A leucine on a surface loop of 2-C-methyl-D-erythritol 2,4-cyclodiphosphate synthase offers a binder both a greasy side chain and an accessible backbone. This enzyme, from the PVC group of bacteria, is our target, and the starting design is a 92-residue helical minibinder. Every structure and binding effect here comes from computation, not experiment.

Target: MRIGYGYDSHVFDAAKPLVLGGVLIPDAPGLKAHSDGDVLLHALIDALFGAIAHGDIGSHFPDADPRWAGADSTVLLAAAVAEVRSAGHEVENLDCTVICEKPRLRPHVDAIRARLSQLLSIPVGCVSVKGKTNEKMDDVGAGRGIVAHAVVLLR

Starting binder: QKEFEILLEEFEKARSDKEAMRTAFAFIALTLSEKARPYFGKKGSKRLREAYREVYDYALKTLESEDPEEIRKDRPEFRKLLKEFERALREQ

In silico complex, binder last:
């Protein structure tokens, strides 16, 4: 078995829609990124590459590569999952934390868990997503962006 | 169009209003988000964004409801919102 950990952060960009875990979240500003800004999927991709010791999301999907400009992060995730499977592993379970003051994540958790379950081909009972605020500390606590952490176990 | 009919069939088949709520929210997560995503950041997508929001908010409100009778009586509204979303998507 192998463990992987991933982290990502982005500042808000009100001109973009918010996508978290492959789910469009209405009535919230999106995140500034070269891709769609799905900070939760980015943290998960980072964790997957970490679990197979294949570097990080940035080394596989560089910002300078025009193939990924505006990319749907579910496509990047599918590529990362394919590499995990090529290395002879499968995802066992996933635990995520999303830190932001707004939007409140709790109402969206079930939709995000369902989407991640589909994207990873694992039971929804193997997907945990938690929302937290940063208690008004630092840039996230000031409402300037979103941070995501992901831990994945491979079998 | 076939995916929307499949959802409506599964929604009607649900043995409880909580099953119907979870089916709707899963459909939003698995299907509507994916279909709307290519257009959401583009000019002229305001109608689609509003239609998506309406379907999303309805499903979320239904999922949070403790009253099964309220959920059942609102099923025609879900069909209406879903048809509006489908139309807005086609106009893209």

Each round edits the baseline, the best design so far.

## Round 1: A loop aromatic

Q: Does F40Y strengthen, weaken or preserve binding?

A: It strengthens it, by this estimate, and joins the baseline. Either ring rests against target P17 and L24, so the contacts don't reveal what the added hydroxyl contributes.

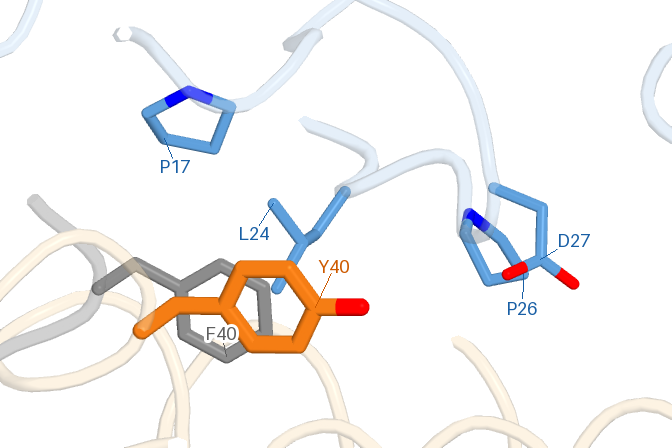
F40Y, with the old side chain gray, the new one orange, and target residues including P17 and L24 blue. Each close-up shows one of several predicted models, with close polar atoms joined by dashes; the description keeps to bonds found in a majority of the models.

## Round 2: Lysines in, hydroxyls out

Q: Would E34K, A36K, Y52F and Y56F help or hurt?

A: Hurt badly, the prediction says, and no reliable pose emerges. In the baseline, E34 pairs with target R115, while Y52 and Y56 hydrogen-bond to the target's L24 backbone and H108, respectively. Reversing that charge or removing those hydroxyls could each contribute.

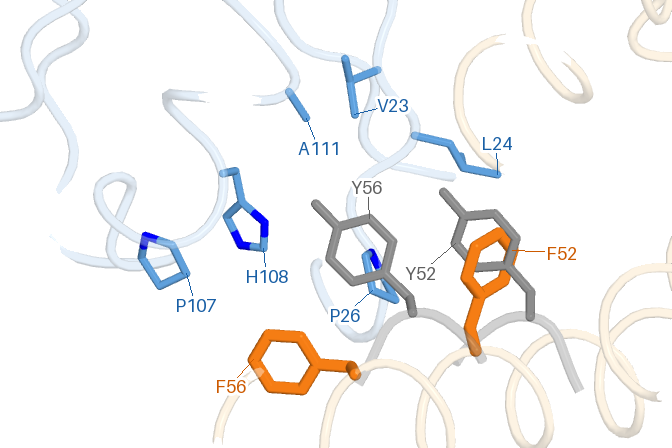
Y52F and Y56F, overlaid on the earlier pose, near target L24, P26 and H108.

## Round 3: Around the leucine

Q: Does binding rise after L30M, S33T, Y40H and Y52Q?

A: No, predicted binding falls sharply, and the binder's placement becomes uncertain. Binder S33, Y40 and Y52 all meet target L24, so disturbing that cluster is a plausible cause.

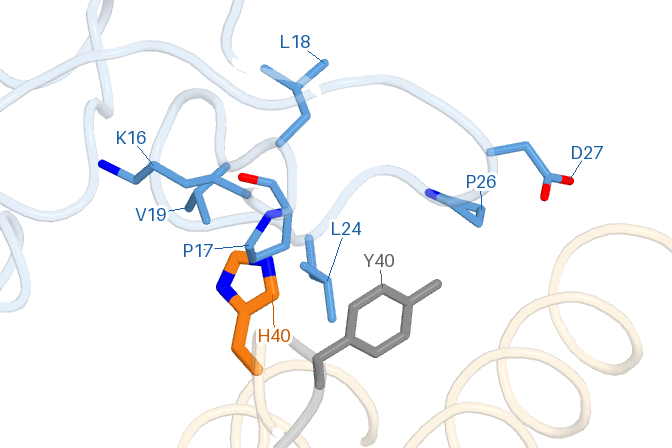
Y40H, overlaid on the earlier pose, near target P17 and L24.

## Round 4: Trading charges for polar groups

Q: What do R22Q and E64Y do to binding?

A: They roughly preserve it, by this estimate, and the baseline stays. Binder position 22 gives up its salt bridge to target D110, while the new tyrosine leans on D110 and hydrogen-bonds to the target's R106 backbone. Loss and gain may cancel.

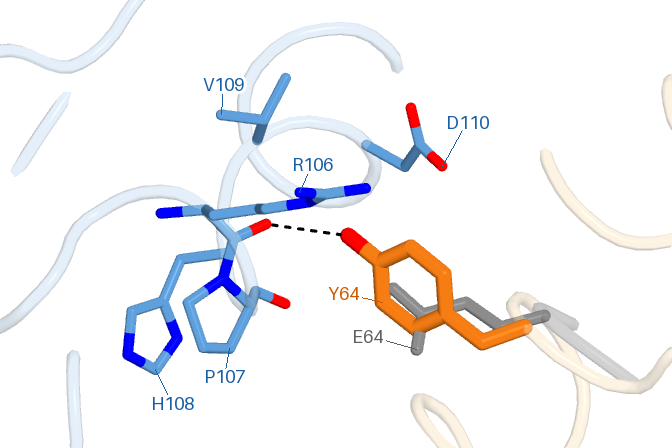
E64Y near target R106 and D110, with the old binder overlaid on the new pose.

## Round 5: One ring in, one out

Q: Would L30F and Y40E help or hurt?

A: Hurt, in the model, which finds no convincing pose. Glutamate seems a poor partner for the target's nonpolar P17 and L24, and phenylalanine may crowd target R115. Neither effect is isolated.

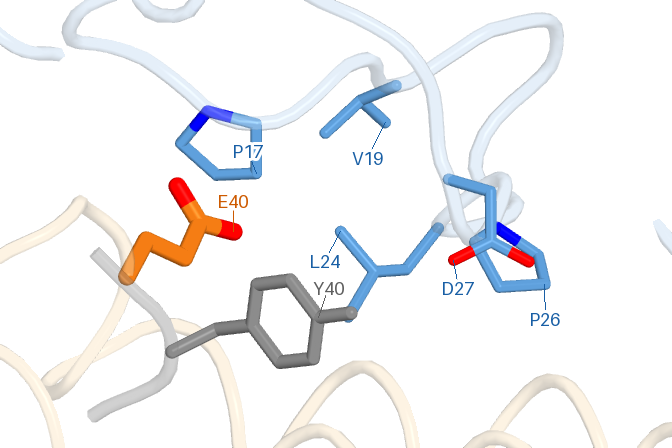
Y40E beside target P17 and L24.

## Round 6: An amide on helix 2

Q: Does binding rise after L30Q?

A: No, predicted binding stays about flat, so the edit is dropped. Glutamine keeps leucine's contact with target R115 and adds a hydrogen bond to target Q118. That bond may only repay the cost of taking the amide out of water.

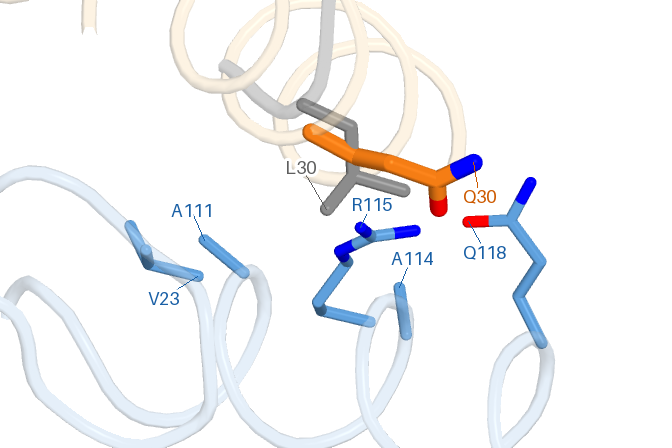
L30Q beside target R115 and Q118.

## Round 7: Redistributing bulk

Q: Do S33Y, Y40F and Y56V strengthen, weaken or preserve binding?

A: They weaken it greatly, by this estimate, leaving no dependable pose. Y40F undoes the earlier gain. Tyrosine probably cannot fit where the binder's small S33 meets the target's L24 backbone, and valine cannot reproduce Y56's hydrogen bond to target H108.

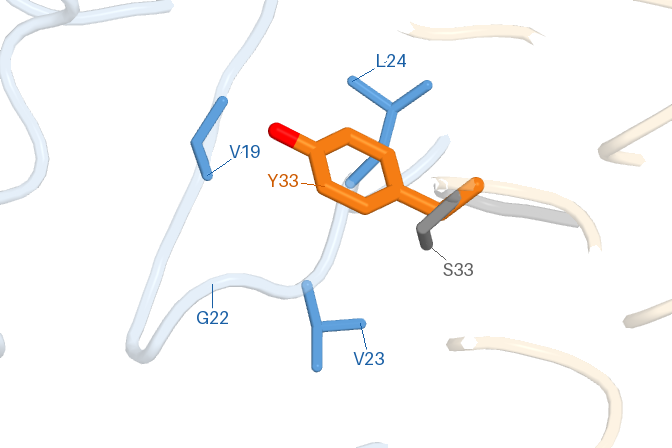
S33Y, overlaid on the earlier pose, near target V23 and L24.

## Round 8: From ring to branch

Q: Would Y52I alone help or hurt?

A: It is predicted to hurt, and the pose becomes doubtful. Binder Y52 lies against target L24 and P26 and hydrogen-bonds to the L24 backbone. Isoleucine lacks both the reach and the hydroxyl, and either could matter.

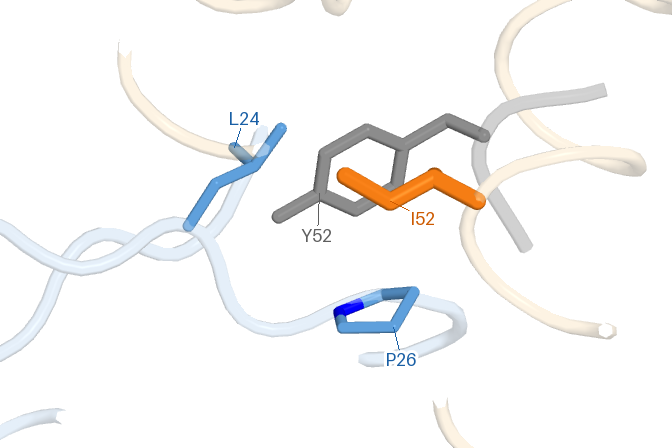
Y52I beside target L24 and P26.

## Round 9: Along the target helix

Q: Does binding rise after L30V, E34Q and L60F?

A: Yes, predicted binding rises substantially, and all three enter the baseline. V30 touches target A111 and A114 as well as R115. Q34 stays against R115 without the salt bridge, and F60 reaches target R106 in addition to P107.

Binder A26 also gains contact with target D110, and binder F27 with target A114 and Q118. Perhaps the shorter valine lets the helices settle closer, though the credit belongs to the set.

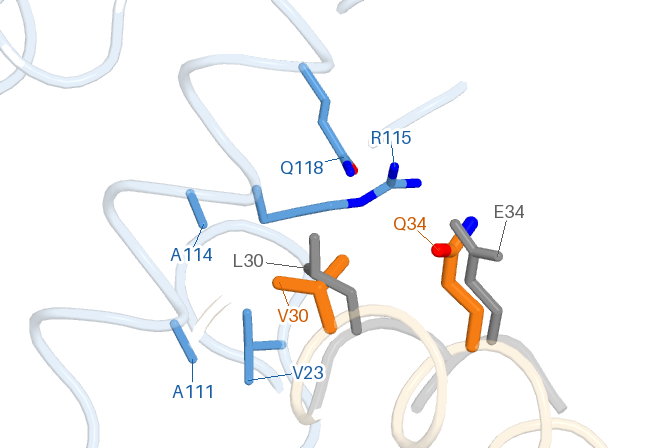
L30V and E34Q near target A111, A114 and R115.

## Round 10: Off the contact face

Q: What do M21Q and A24T do to binding?

A: They strengthen it, by this estimate, and both are kept. Neither position has a lasting target contact, before or after. Binder F27 and V30 actually lose some of their new contacts, so the interface doesn't explain the gain.

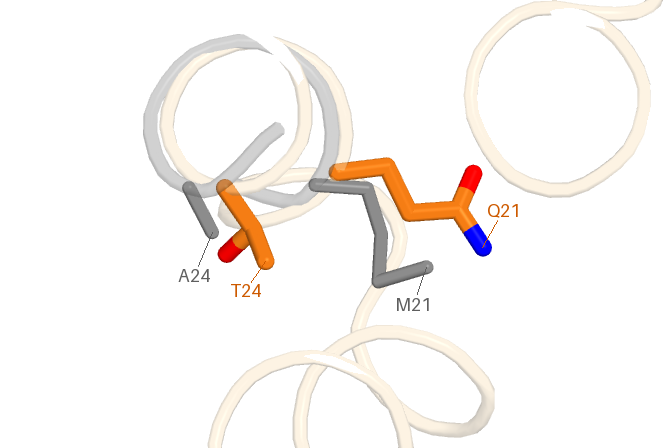
M21Q and A24T, with no target residue close enough to draw.

## Round 11: Helices 1 and 4

Q: Would R15P and L81A help or hurt?

A: Hurt considerably, according to the prediction. Neither position engages the target directly. Elsewhere, binder A26 leaves target D110 and binder R53 gains a salt bridge to target D27. Proline can disrupt a helix and alanine can leave a cavity, so the binder's own fold may suffer.

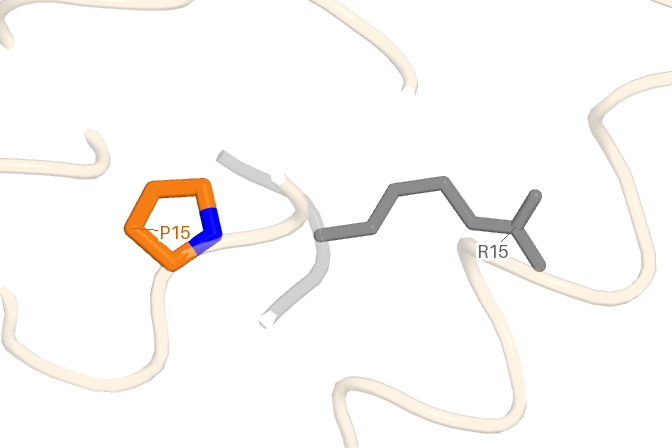
R15P, with the old binder overlaid on the new pose and no target residue nearby.

## Round 12: Reshaping nonpolar contacts

Q: Does binding rise after V30I, Y40L, Y52F and D57Q?

A: No, computed binding falls. F52 still touches target L24 and P26 but loses the backbone hydrogen bond. I30 trades target A111 for A114, and binder A26 parts from target D110. L40 keeps tyrosine's partners and position 57 only grazes the target, making the missing hydroxyl and the bulkier I30 reasonable suspects.

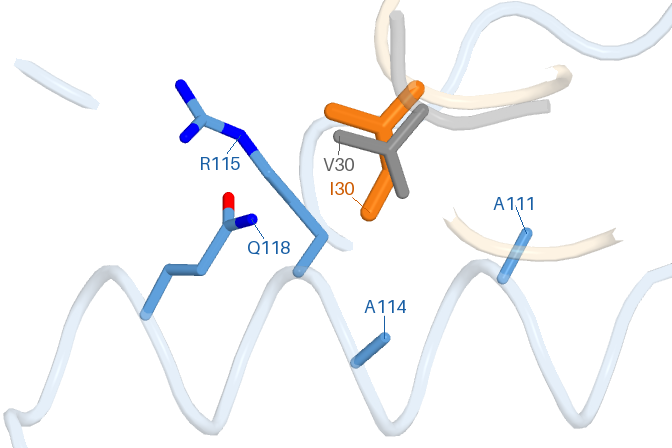
V30I beside target A111, A114 and R115.

## Round 13: Trimming a glutamate

Q: Does E50A strengthen, weaken or preserve binding?

A: It weakens it markedly, by this estimate. Neither side chain holds on to the target. Binder R22 loses its packing against target D110, but other contacts appear, including a salt bridge from binder R53 to target D27. The cause is unclear.

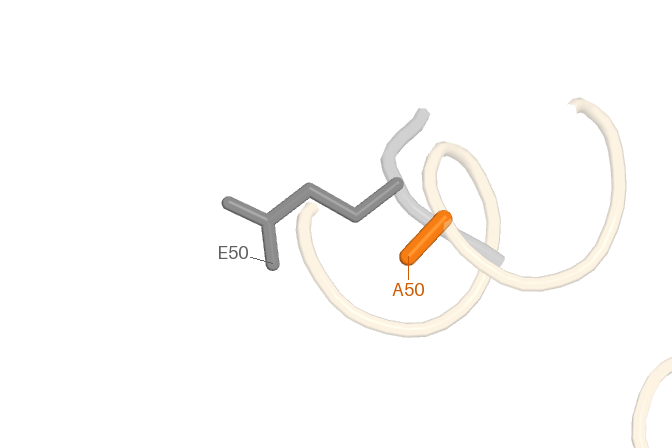
E50A, with no target residue within drawing range.

## Round 14: Revisiting position 60

Q: Would F60L help or hurt?

A: Hurt a great deal, in the model. Both side chains touch target P107, so the difference may lie in the fit: a flat aromatic face stacks well on a proline ring. This single edit supports keeping F60.

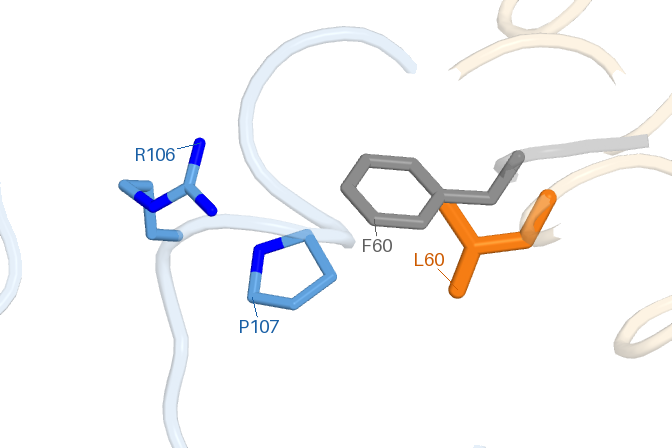
F60L beside target R106 and P107.

## Round 15: Rearranging charges

Q: Does binding rise after R37L, K42R, E50A and R53K?

A: Yes, predicted binding rises, and all four join the baseline. Binder position 37 exchanges target V19 and a salt bridge with D36 for nonpolar contact with L24. K53 keeps arginine's contacts with target P26 and D27 and forms a salt bridge to D27.

Binder positions 42 and 50 stay clear of the target. E50A is costly alone, so either its effect depends on context or its companions outweigh it.

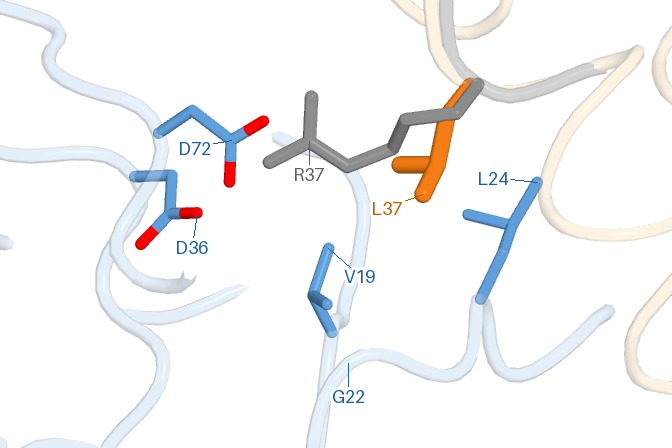
R37L near target V19, L24 and D36.

## Round 16: Across helices 2 and 3

Q: What do S33A, A36D, K53R and F60L do to binding?

A: They weaken it severely, by this estimate, and no trustworthy pose remains. F60L is already unfavorable alone. In addition, S33A removes a hydroxyl beside the target's L24 backbone, and A36D puts a charge near that leucine, which may add to the cost.

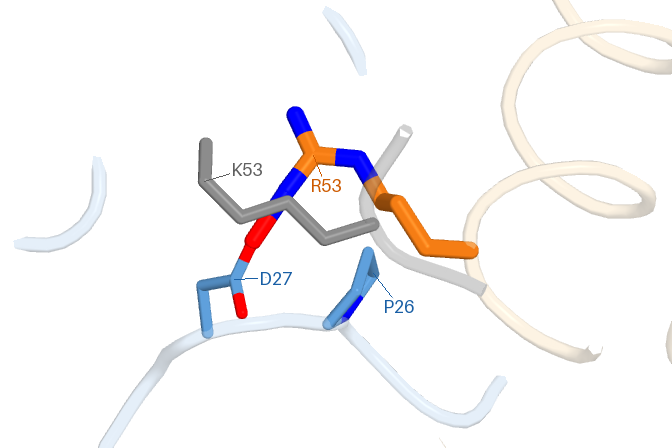
K53R beside target P26 and D27.

## What this target wants

The best design is the baseline from round 15, with a confidently modelled interface and far better predicted binding than the start. It carries M21Q, A24T, L30V, E34Q, R37L, F40Y, K42R, E50A, R53K and L60F.

Final binder: QKEFEILLEEFEKARSDKEAQRTTFAFIAVTLSQKALPYYGRKGSKRLRAAYKEVYDYAFKTLESEDPEEIRKDRPEFRKLLKEFERALREQ

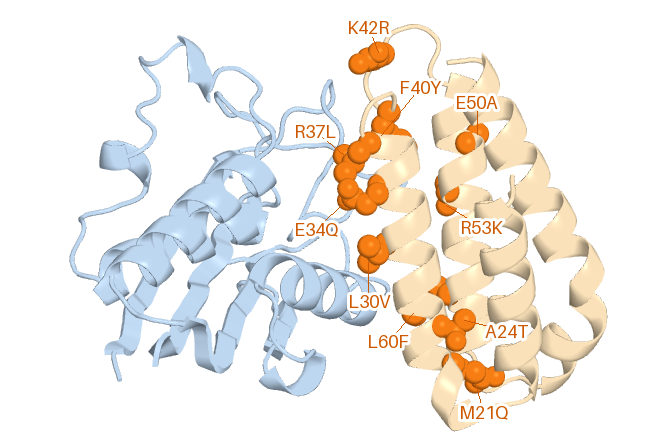
The final complex, with the target pale blue, the binder pale orange, and side chains that differ from the start as orange spheres.

The predictions favor surrounding target L24. A small S33 and an aromatic Y52 hydrogen-bond to its backbone, while L37 and Y40 supply nonpolar contact. Nearby, binder Y56 spans target P26 and H108, and a positive K53 meets target D27.

Toward the target helix, they favor an aromatic F60 on target P107, a compact V30 against target A111 and R115, and a positive R22 opposite target D110. A neutral Q34 suffices beside target R115.

They argue against replacing Y52 or returning to leucine at binder position 60. More tentatively, since these edits come in groups, avoid bulk at 33, charge at 36 or 40, losing the hydroxyl of Y56, and changes that could unsettle the binder's supporting helices.